Nanobody recognition of an acidic surface on a Streptomyces DUF6907 protein

An acidic protein surface poses a problem of compensation. Carboxylates are well solvated in water, so a binder that covers them must supply replacement hydrogen bonds or opposite charges, while also fitting the nonpolar groups between them. The site considered here, on a DUF6907 domain-containing protein from Streptomyces, mixes glutamates and aspartates with aromatic rings and exposed backbone. Every structure and effect described comes from computational prediction, and none is measured.

The target sequence is: MSTPRTITIPTADHGDVQVTEPDWCTADHTGEAYREDIEHTGAETHLVVFTACHGPVRTLPIGFLWRPFSPTNNQIMATLLMADDWHELDPAALTRAADSLTGHATTLRVYARQLNELQAHGGENQ

The starting nanobody sequence is: QVQLVESGGGLVQPGGSLRLSCAASGFTFSKSNLYWVRQAPGKGPEWLSHMHYDGSIIKYTDSVKGRFTISRDNAKNTLYLQMNSLKPDDTAVYYCVARPGYRNRPYYWGQGTQVTVSS

Computed backbone of the complex, before any changes:
Amino acid sequence: MSTPRTITIPTADHGDVQVTEPDWCTADHTGEAYREDIEHTGAETHLVVFTACHGPVRTLPIGFLWRPFSPTNNQIMATLLMADDWHELDPAALTRAADSLTGHATTLRVYARQLNELQAHGGENQ
Amino acid sequence: QVQLVESGGGLVQPGGSLRLSCAASGFTFSKSNLYWVRQAPGKGPEWLSHMHYDGSIIKYTDSVKGRFTISRDNAKNTLYLQMNSLKPDDTAVYYCVARPGYRNRPYYWGQGTQVTVSS
Repeated sequence: MSTPRTITIPTADHGDVQVTEPDWCTADHTGEAYREDIEHTGAETHLVVFTACHGPVRTLPIGFLWRPFSPTNNQIMATLLMADDWHELDPAALTRAADSLTGHATTLRVYARQLNELQAHGGENQ
Repeated sequence: QVQLVESGGGLVQPGGSLRLSCAASGFTFSKSNLYWVRQAPGKGPEWLSHMHYDGSIIKYTDSVKGRFTISRDNAKNTLYLQMNSLKPDDTAVYYCVARPGYRNRPYYWGQGTQVTVSS
């Protein structure tokens, strides 16, 4: 179990700011300009989808985000990248996204069964 | 690829006005934090103004507060800086800076535009 550490981040509006870095944060914190821009980001987890031609495709990265000095949202959130856009999700929103993905997994299995039937009977009227 | 291209700089007399524009491409502009930074000869960069990606937070450094106005047009992917009541001390290269909303992204800088305020 890692121990939280204190780091110093220079800012344009508050000078050097000392912050306690959470143990899940993997950010290097270089280049922060404003105190409110300080963010902690966790490691990303991906959905891996296997393909025939190119091996695994990694998609839907998710990880933690926290902006402790944000005036609009200083809560720890999850970030999920979908359709070239990222979304900050609280626990309820993340659960709803999980329910939607579960439903789509059911749809994929329905398509797989139907595809088996189509392939078994494909070309019979040719 | 991220591109930021500033324009609208030039020579102006004290008390005058200029409007800087920054055309952006290669990232989701509407979900990016945006900044104006200036650098005078022999000095370090001065971060003048900050606009949050949701449009709710606008901050100015004291040296420009009340004289400069940052604004964005998401439909045109363009950031603006209206500079009024210009002083010789405002002479600098002005940079458009963006931090896209995806996690752990660096600050991206434009090439800069020269503003010179002199009699």

Numbering runs sequentially along each chain and follows no antibody scheme. Each candidate carries substitutions in the nanobody and is compared with the baseline, the best design up to that point.

The first candidate carries p.Arg103Ser in CDR3. The original arginine forms a salt bridge with target Glu44, hydrogen-bonds to Thr79 and the backbone of Gly42 and Phe64, and packs against Thr41 and Gly63. Computed binding goes down, and no reliable binding geometry emerges. Serine is probably too short to reach these partners, and it has no charge to offer the glutamate.

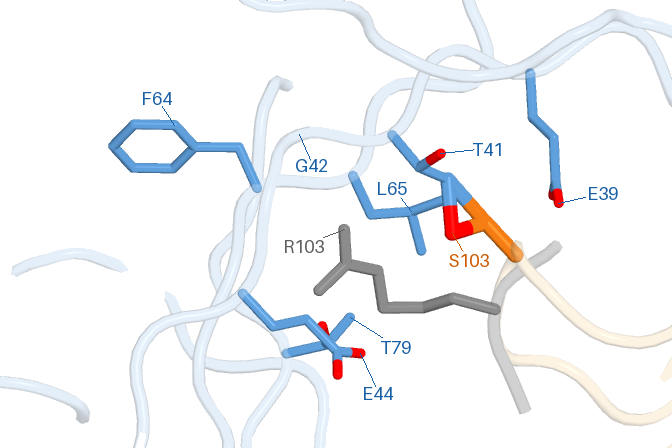
The p.Arg103Ser substitution near target Thr41, Glu44 and Thr79, with the old side chain in gray, the new one in orange and target residues in blue. In every panel, a dashed line is a polar contact in that particular model; only those that persist from model to model count as bonds in the text.

The next candidate combines p.Gly101Val and p.Tyr107Lys, both in CDR3. The backbone of Gly101 hydrogen-bonds to target Trp86, while Tyr107 lies against Gly31, Glu32 and Ala33 and hydrogen-bonds to Asp37 and the Ala33 backbone. The pair is predicted to diminish binding, leaving the complex uncertain. A positive charge may be a poor replacement for the ring even among acids, although the valine could also be responsible.

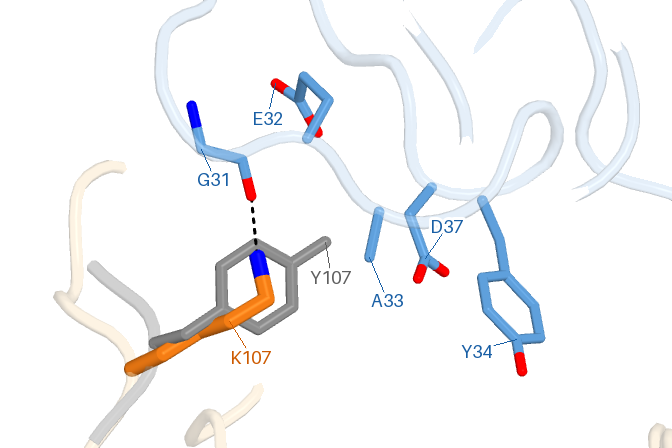
The p.Tyr107Lys substitution beside target Glu32, Ala33 and Asp37.

Another pairing joins p.Tyr107His to p.Tyr35Val in CDR1, where the original Tyr35 packs against target Tyr34 and, like Tyr107, hydrogen-bonds to Asp37. This candidate ranks lower and has no dependable placement. Removing both hydroxyls may leave the aspartate short of partners, but the two effects cannot be separated.

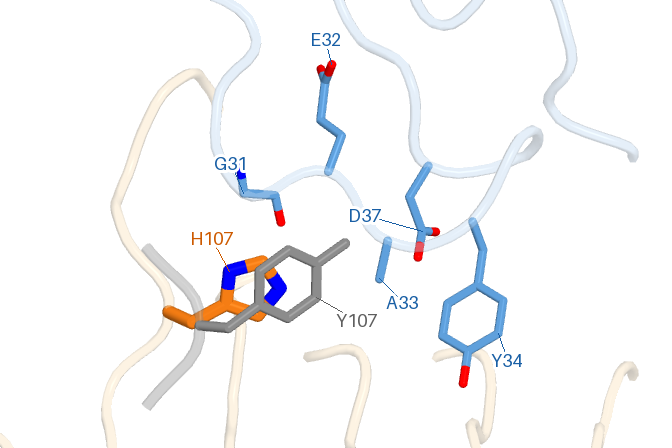
The p.Tyr107His substitution near target Ala33, Tyr34 and Asp37.

With p.Tyr102Trp and p.Tyr107Leu, the same Tyr107 contacts are altered together with a CDR3 tyrosine that hydrogen-bonds to target Glu44 and rests on Trp86. Predicted binding is weaker, and the model does not settle on an arrangement. Neither replacement has a hydroxyl, so lost polar contacts at either position are a possible cause.

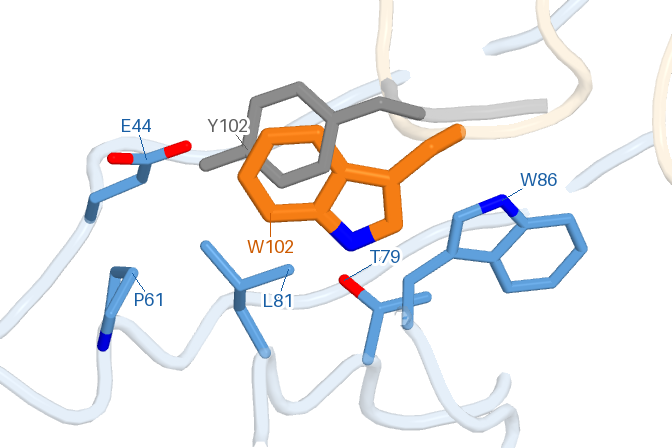
The p.Tyr102Trp substitution near target Glu44, Leu81 and Trp86.

In CDR2, p.His52Tyr replaces a histidine that only grazes target Thr72. Computed binding is essentially unchanged. The tyrosine packs against Glu36 and hydrogen-bonds to its backbone, but binder His50 stops packing on that glutamate and Arg103 stops packing on Thr79. Gains and losses appear to cancel, and the starting design remains the baseline.

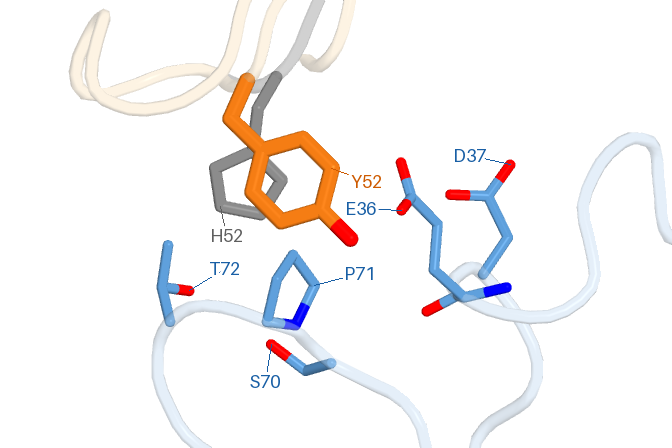
The p.His52Tyr substitution with target Glu36, Ser70, Pro71 and Thr72.

The substitution p.Arg103Met exchanges the arginine that reaches target Glu44 and Thr79 for a long, neutral side chain. The result is a poorer predicted binder with no trustworthy pose. Length and nonpolar packing seem insufficient without the polar tip.

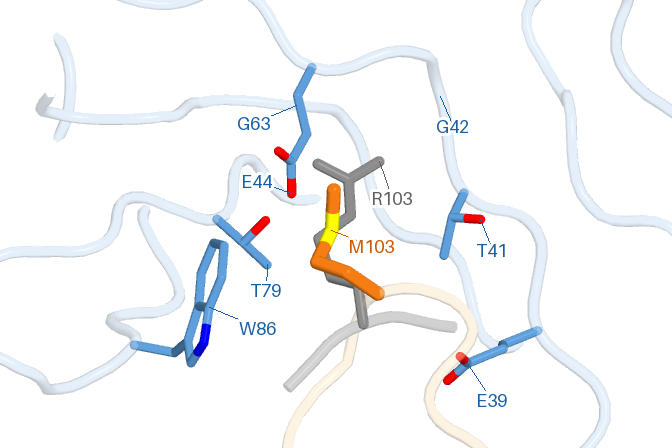
The p.Arg103Met substitution near target Thr41, Glu44 and Thr79.

Next, p.Tyr107Ala alone removes the ring that covers target Gly31 to Ala33 and the hydroxyl directed at Asp37. Computed binding goes down, and the docking becomes uncertain. This isolates Tyr107 as a contributor and suggests that its loss matters in the earlier pairs too.

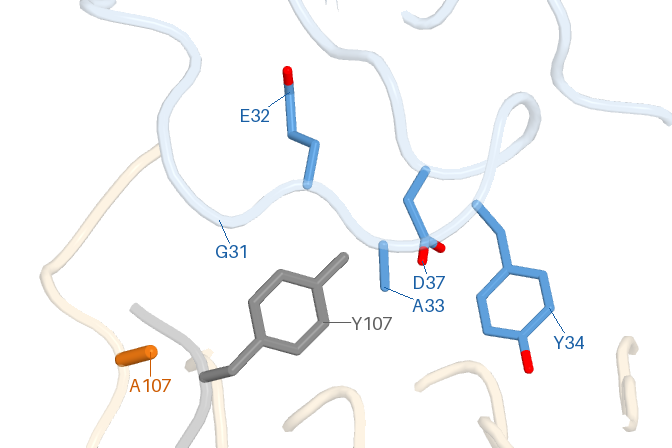
The p.Tyr107Ala substitution beside target Gly31, Glu32, Ala33 and Asp37.

A further candidate carries p.Lys31Thr in CDR1 and p.Tyr102Leu. Lys31 forms a salt bridge with target Asp85, next to the Trp86 on which Tyr102 rests. The candidate ranks lower, with no well-defined complex. Losing the charge, the aromatic ring or both could loosen this part of the interface.

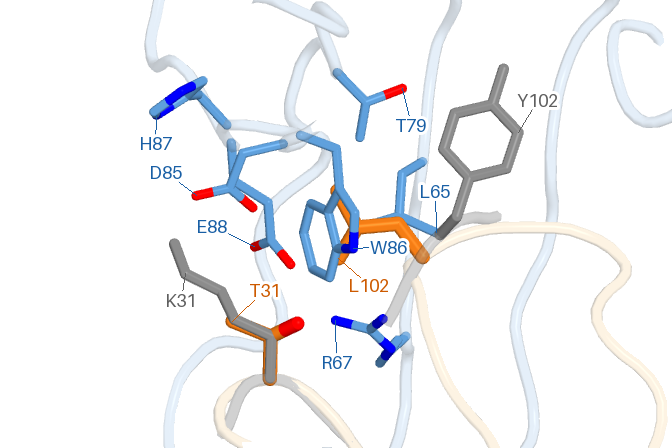
The p.Lys31Thr and p.Tyr102Leu substitutions, overlaid on the baseline pose, near target Asp85 and Trp86.

The combination of p.Gly101Leu and p.Tyr102Trp changes two neighbors that both contact target Trp86, the tyrosine also bonding to Glu44. Predicted binding stays about level, so neither is retained. The backbone at 101 now hydrogen-bonds to target Arg67, and Trp102 packs on Trp86 without the Glu44 bond. Binder Arg103 also gains contact with Trp86, while Ile57 leaves Thr72. The loop appears able to accommodate some bulk, which makes p.Tyr107Leu the likelier liability in the earlier tryptophan candidate.

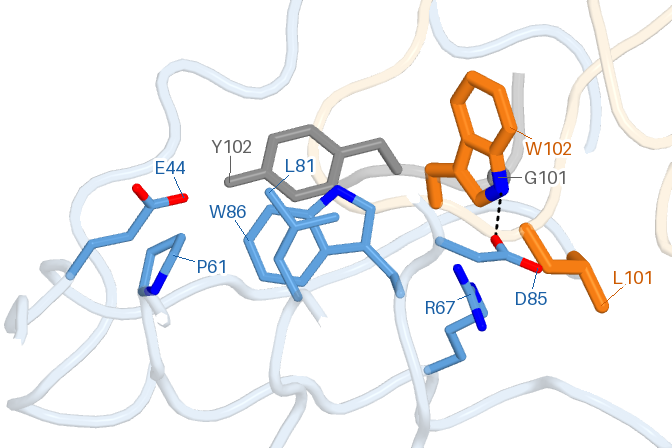
The p.Gly101Leu and p.Tyr102Trp substitutions near target Glu44, Arg67 and Trp86.

With p.Arg103Thr, a small branched alcohol replaces the arginine that links target Glu44, Thr79 and nearby backbone. Predicted binding is weaker, and the placement is unreliable. Like serine, threonine can hydrogen-bond but presumably cannot span the distance.

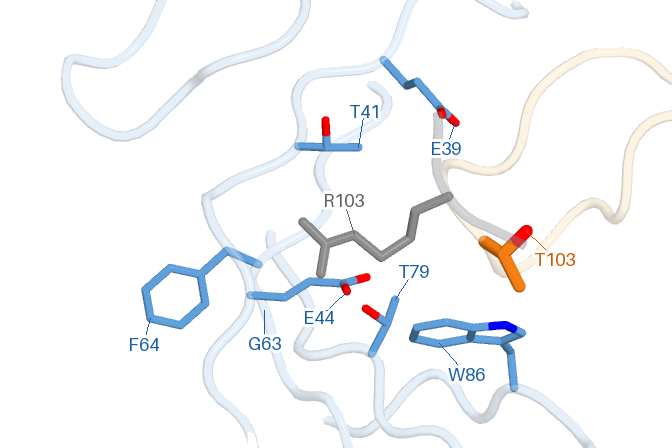
The p.Arg103Thr substitution with target Thr41, Glu44, Phe64 and Thr79.

The substitution p.Arg103Lys keeps the positive charge that faces target Glu44. It is predicted to diminish binding, again without a credible pose. Charge alone therefore seems inadequate: the flat guanidinium group of arginine donates hydrogen bonds across a breadth that a single ammonium group cannot match.

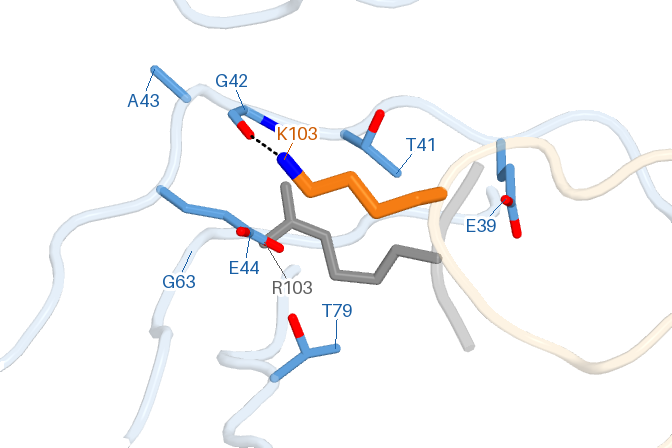
The p.Arg103Lys substitution near target Gly42, Glu44 and Thr79.

In CDR1, p.Phe29Val shrinks a residue with no consistent target contact. The candidate ranks about the same and is not kept. Elsewhere, binder Ile57 loses contact with Thr72, and Arg99 and Tyr102 lose hydrogen bonds to the Asp37 backbone and Glu44, respectively. These contacts may be individually dispensable.

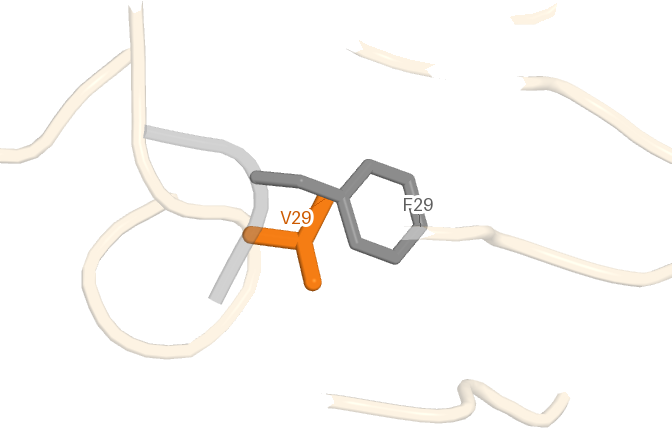
The p.Phe29Val substitution, with no target residue close enough to be drawn.

The substitution p.Tyr107Thr places a short alcohol where the tyrosine contacts target Ala33 and Asp37. This is a poorer predicted binder whose orientation is unresolved. A hydroxyl probably helps here only when a ring carries it far enough and supplies packing as well.

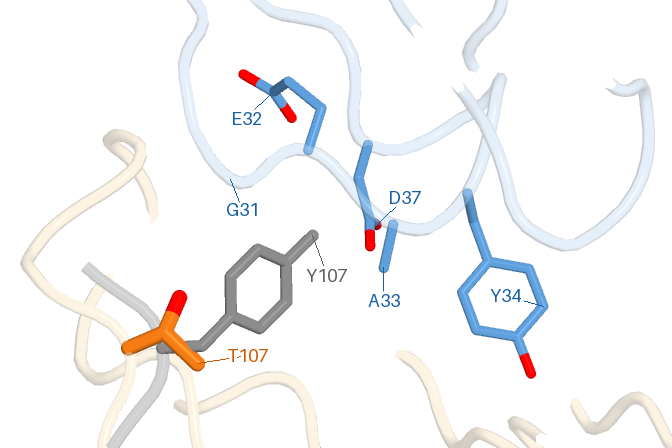
The p.Tyr107Thr substitution, overlaid on the baseline pose, beside target Glu32, Ala33 and Asp37.

Two CDR2 substitutions, p.His50Phe and p.His52Tyr, are then combined. His50 packs against target Tyr34 and Glu36 and hydrogen-bonds to the latter, whereas His52 lightly brushes Thr72. Computed binding goes up, and this candidate becomes the baseline. Phe50 keeps the packing without the hydrogen bond, and Tyr52 lies against Glu36, Ser70 and Pro71, bonding to Ser70. Binder Asp54 gains a hydrogen bond to Thr72, Lys59 gains a salt bridge with Asp13, and Ile57 trades Thr72 for Glu36, while the bond from Tyr102 to Glu44 disappears. Since Tyr52 alone makes little difference, a nonpolar neighbor at 50 may help it settle, although Phe50 is not tested by itself.

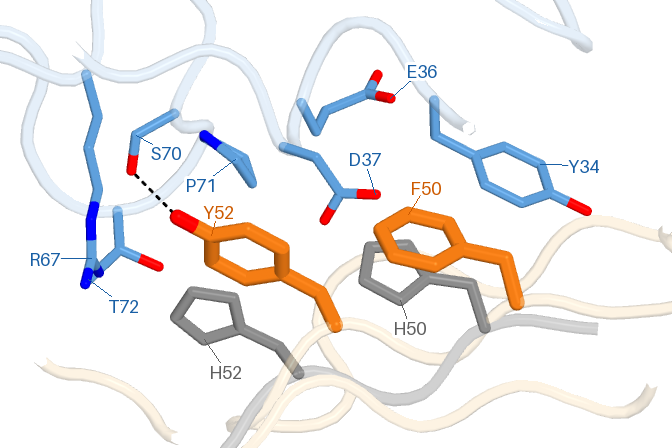
The p.His50Phe and p.His52Tyr substitutions near target Tyr34, Glu36, Ser70 and Pro71.

On this baseline, p.Tyr107Gly removes a side chain that packs against target Glu32, Ala33 and Asp37 and hydrogen-bonds to the last two. Predicted binding is far weaker, and no convincing complex forms. The revised CDR2 apparently cannot compensate for the missing ring, and glycine may also loosen the loop.

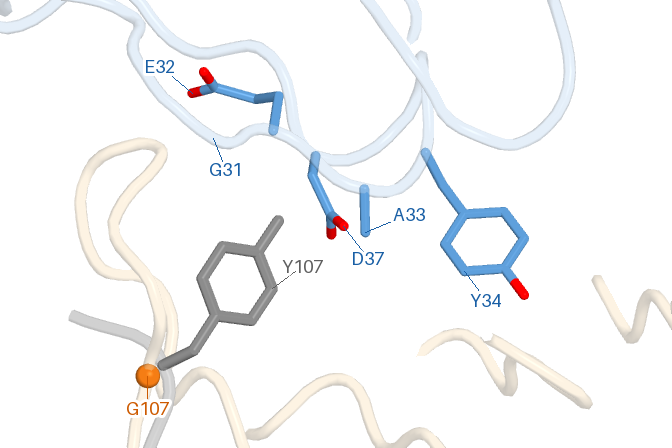
The p.Tyr107Gly substitution, overlaid on the baseline pose, near target Glu32, Ala33 and Asp37.

The substitution p.Ile57Leu moves the branch point of a CDR2 side chain resting on target Glu36 and Pro71. It is predicted to boost binding and is carried forward. Leucine touches the same residues, while binder Tyr107 switches from packing on Glu32 to hydrogen-bonding with it. A closer fit is plausible, but the contacts do not clearly explain the gain.

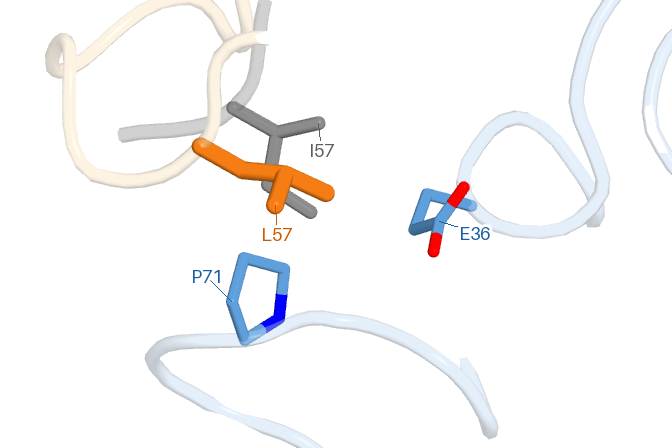
The p.Ile57Leu substitution against target Glu36 and Pro71.

With p.Phe50Met, a flexible chain replaces the ring lying against target Tyr34 and Glu36. The candidate ranks higher and becomes the baseline. Methionine keeps only the Tyr34 contact, but binder Tyr52 and Tyr53 now pack on Thr72, and Lys31 on Trp86. Binder Lys59 is no longer close to the like-charged target Arg35, though Tyr102 loses packing with Leu65 and Glu88. The more pliable side chain may let its neighbors seat more favorably.

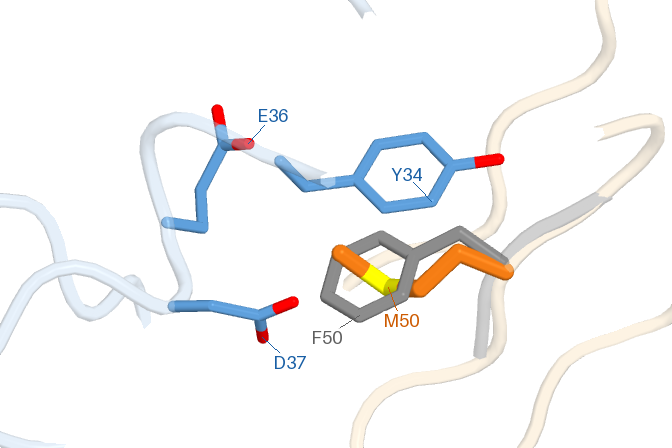
The p.Phe50Met substitution near target Tyr34, Glu36 and Asp37.

Another candidate pairs p.Gly101Trp with p.Arg103Phe. In this baseline the Gly101 backbone bonds to target Arg67, and Arg103 retains its network around Glu44 and Thr79. Computed binding goes down, and the baseline stands. Trp101 packs against Leu65, Thr79, Trp86, His87 and Glu88, and Phe103 against Glu44, Gly63 and Trp86. However, the arginine's polar contacts vanish, as do bonds from binder Tyr102 to Glu44 and Asn104 to Thr41. Added packing seems not to repay these losses, in keeping with the other replacements at 103, though the tryptophan may share responsibility.

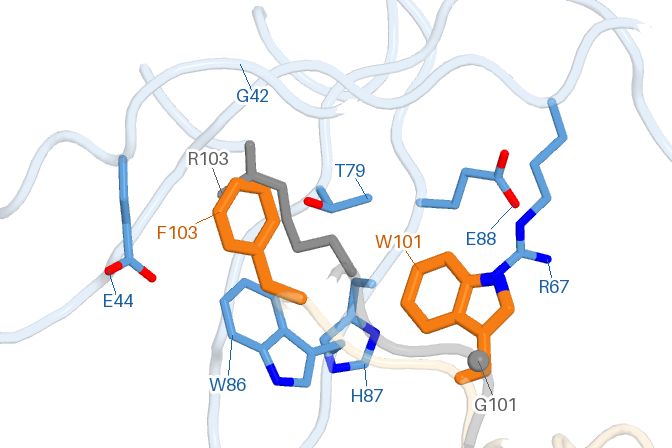
The p.Gly101Trp and p.Arg103Phe substitutions near target Glu44, Thr79 and Trp86.

The best design overall carries p.His50Met, p.His52Tyr and p.Ile57Leu, all in CDR2. It is a far better predicted binder than the starting nanobody, and its interface is modelled with confidence.

Its sequence is: QVQLVESGGGLVQPGGSLRLSCAASGFTFSKSNLYWVRQAPGKGPEWLSMMYYDGSLIKYTDSVKGRFTISRDNAKNTLYLQMNSLKPDDTAVYYCVARPGYRNRPYYWGQGTQVTVSS

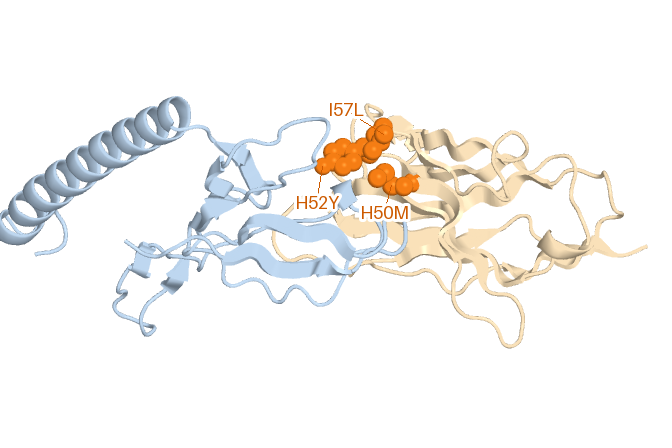
The final complex, with the target in pale blue, the nanobody in pale orange and side chains that differ from the start as orange spheres.

The predictions favor a binder anchored by two CDR3 residues. Position 103 calls for arginine, which pairs with target Glu44 while bonding to Thr79 and nearby backbone. Position 107 calls for tyrosine, which covers target Ala33 and bonds to Glu32 and Asp37. Every candidate that replaces either ranks lower, so shortening them, or preserving only the charge or the hydroxyl, is best avoided.

Around these anchors, the predictions favor a flexible nonpolar residue at 50 against target Tyr34, together with tyrosine at 52 and leucine at 57 against Glu36 and Pro71. Binder Lys31, Lys59 and Arg99 meet further target carboxylates, Tyr35 bonds to Asp37, and an aromatic residue at 102 rests on Trp86, although none of these roles is tested in isolation. On this surface, better nonpolar fit appears to help in CDR2, provided that the polar anchors of CDR3 stay intact.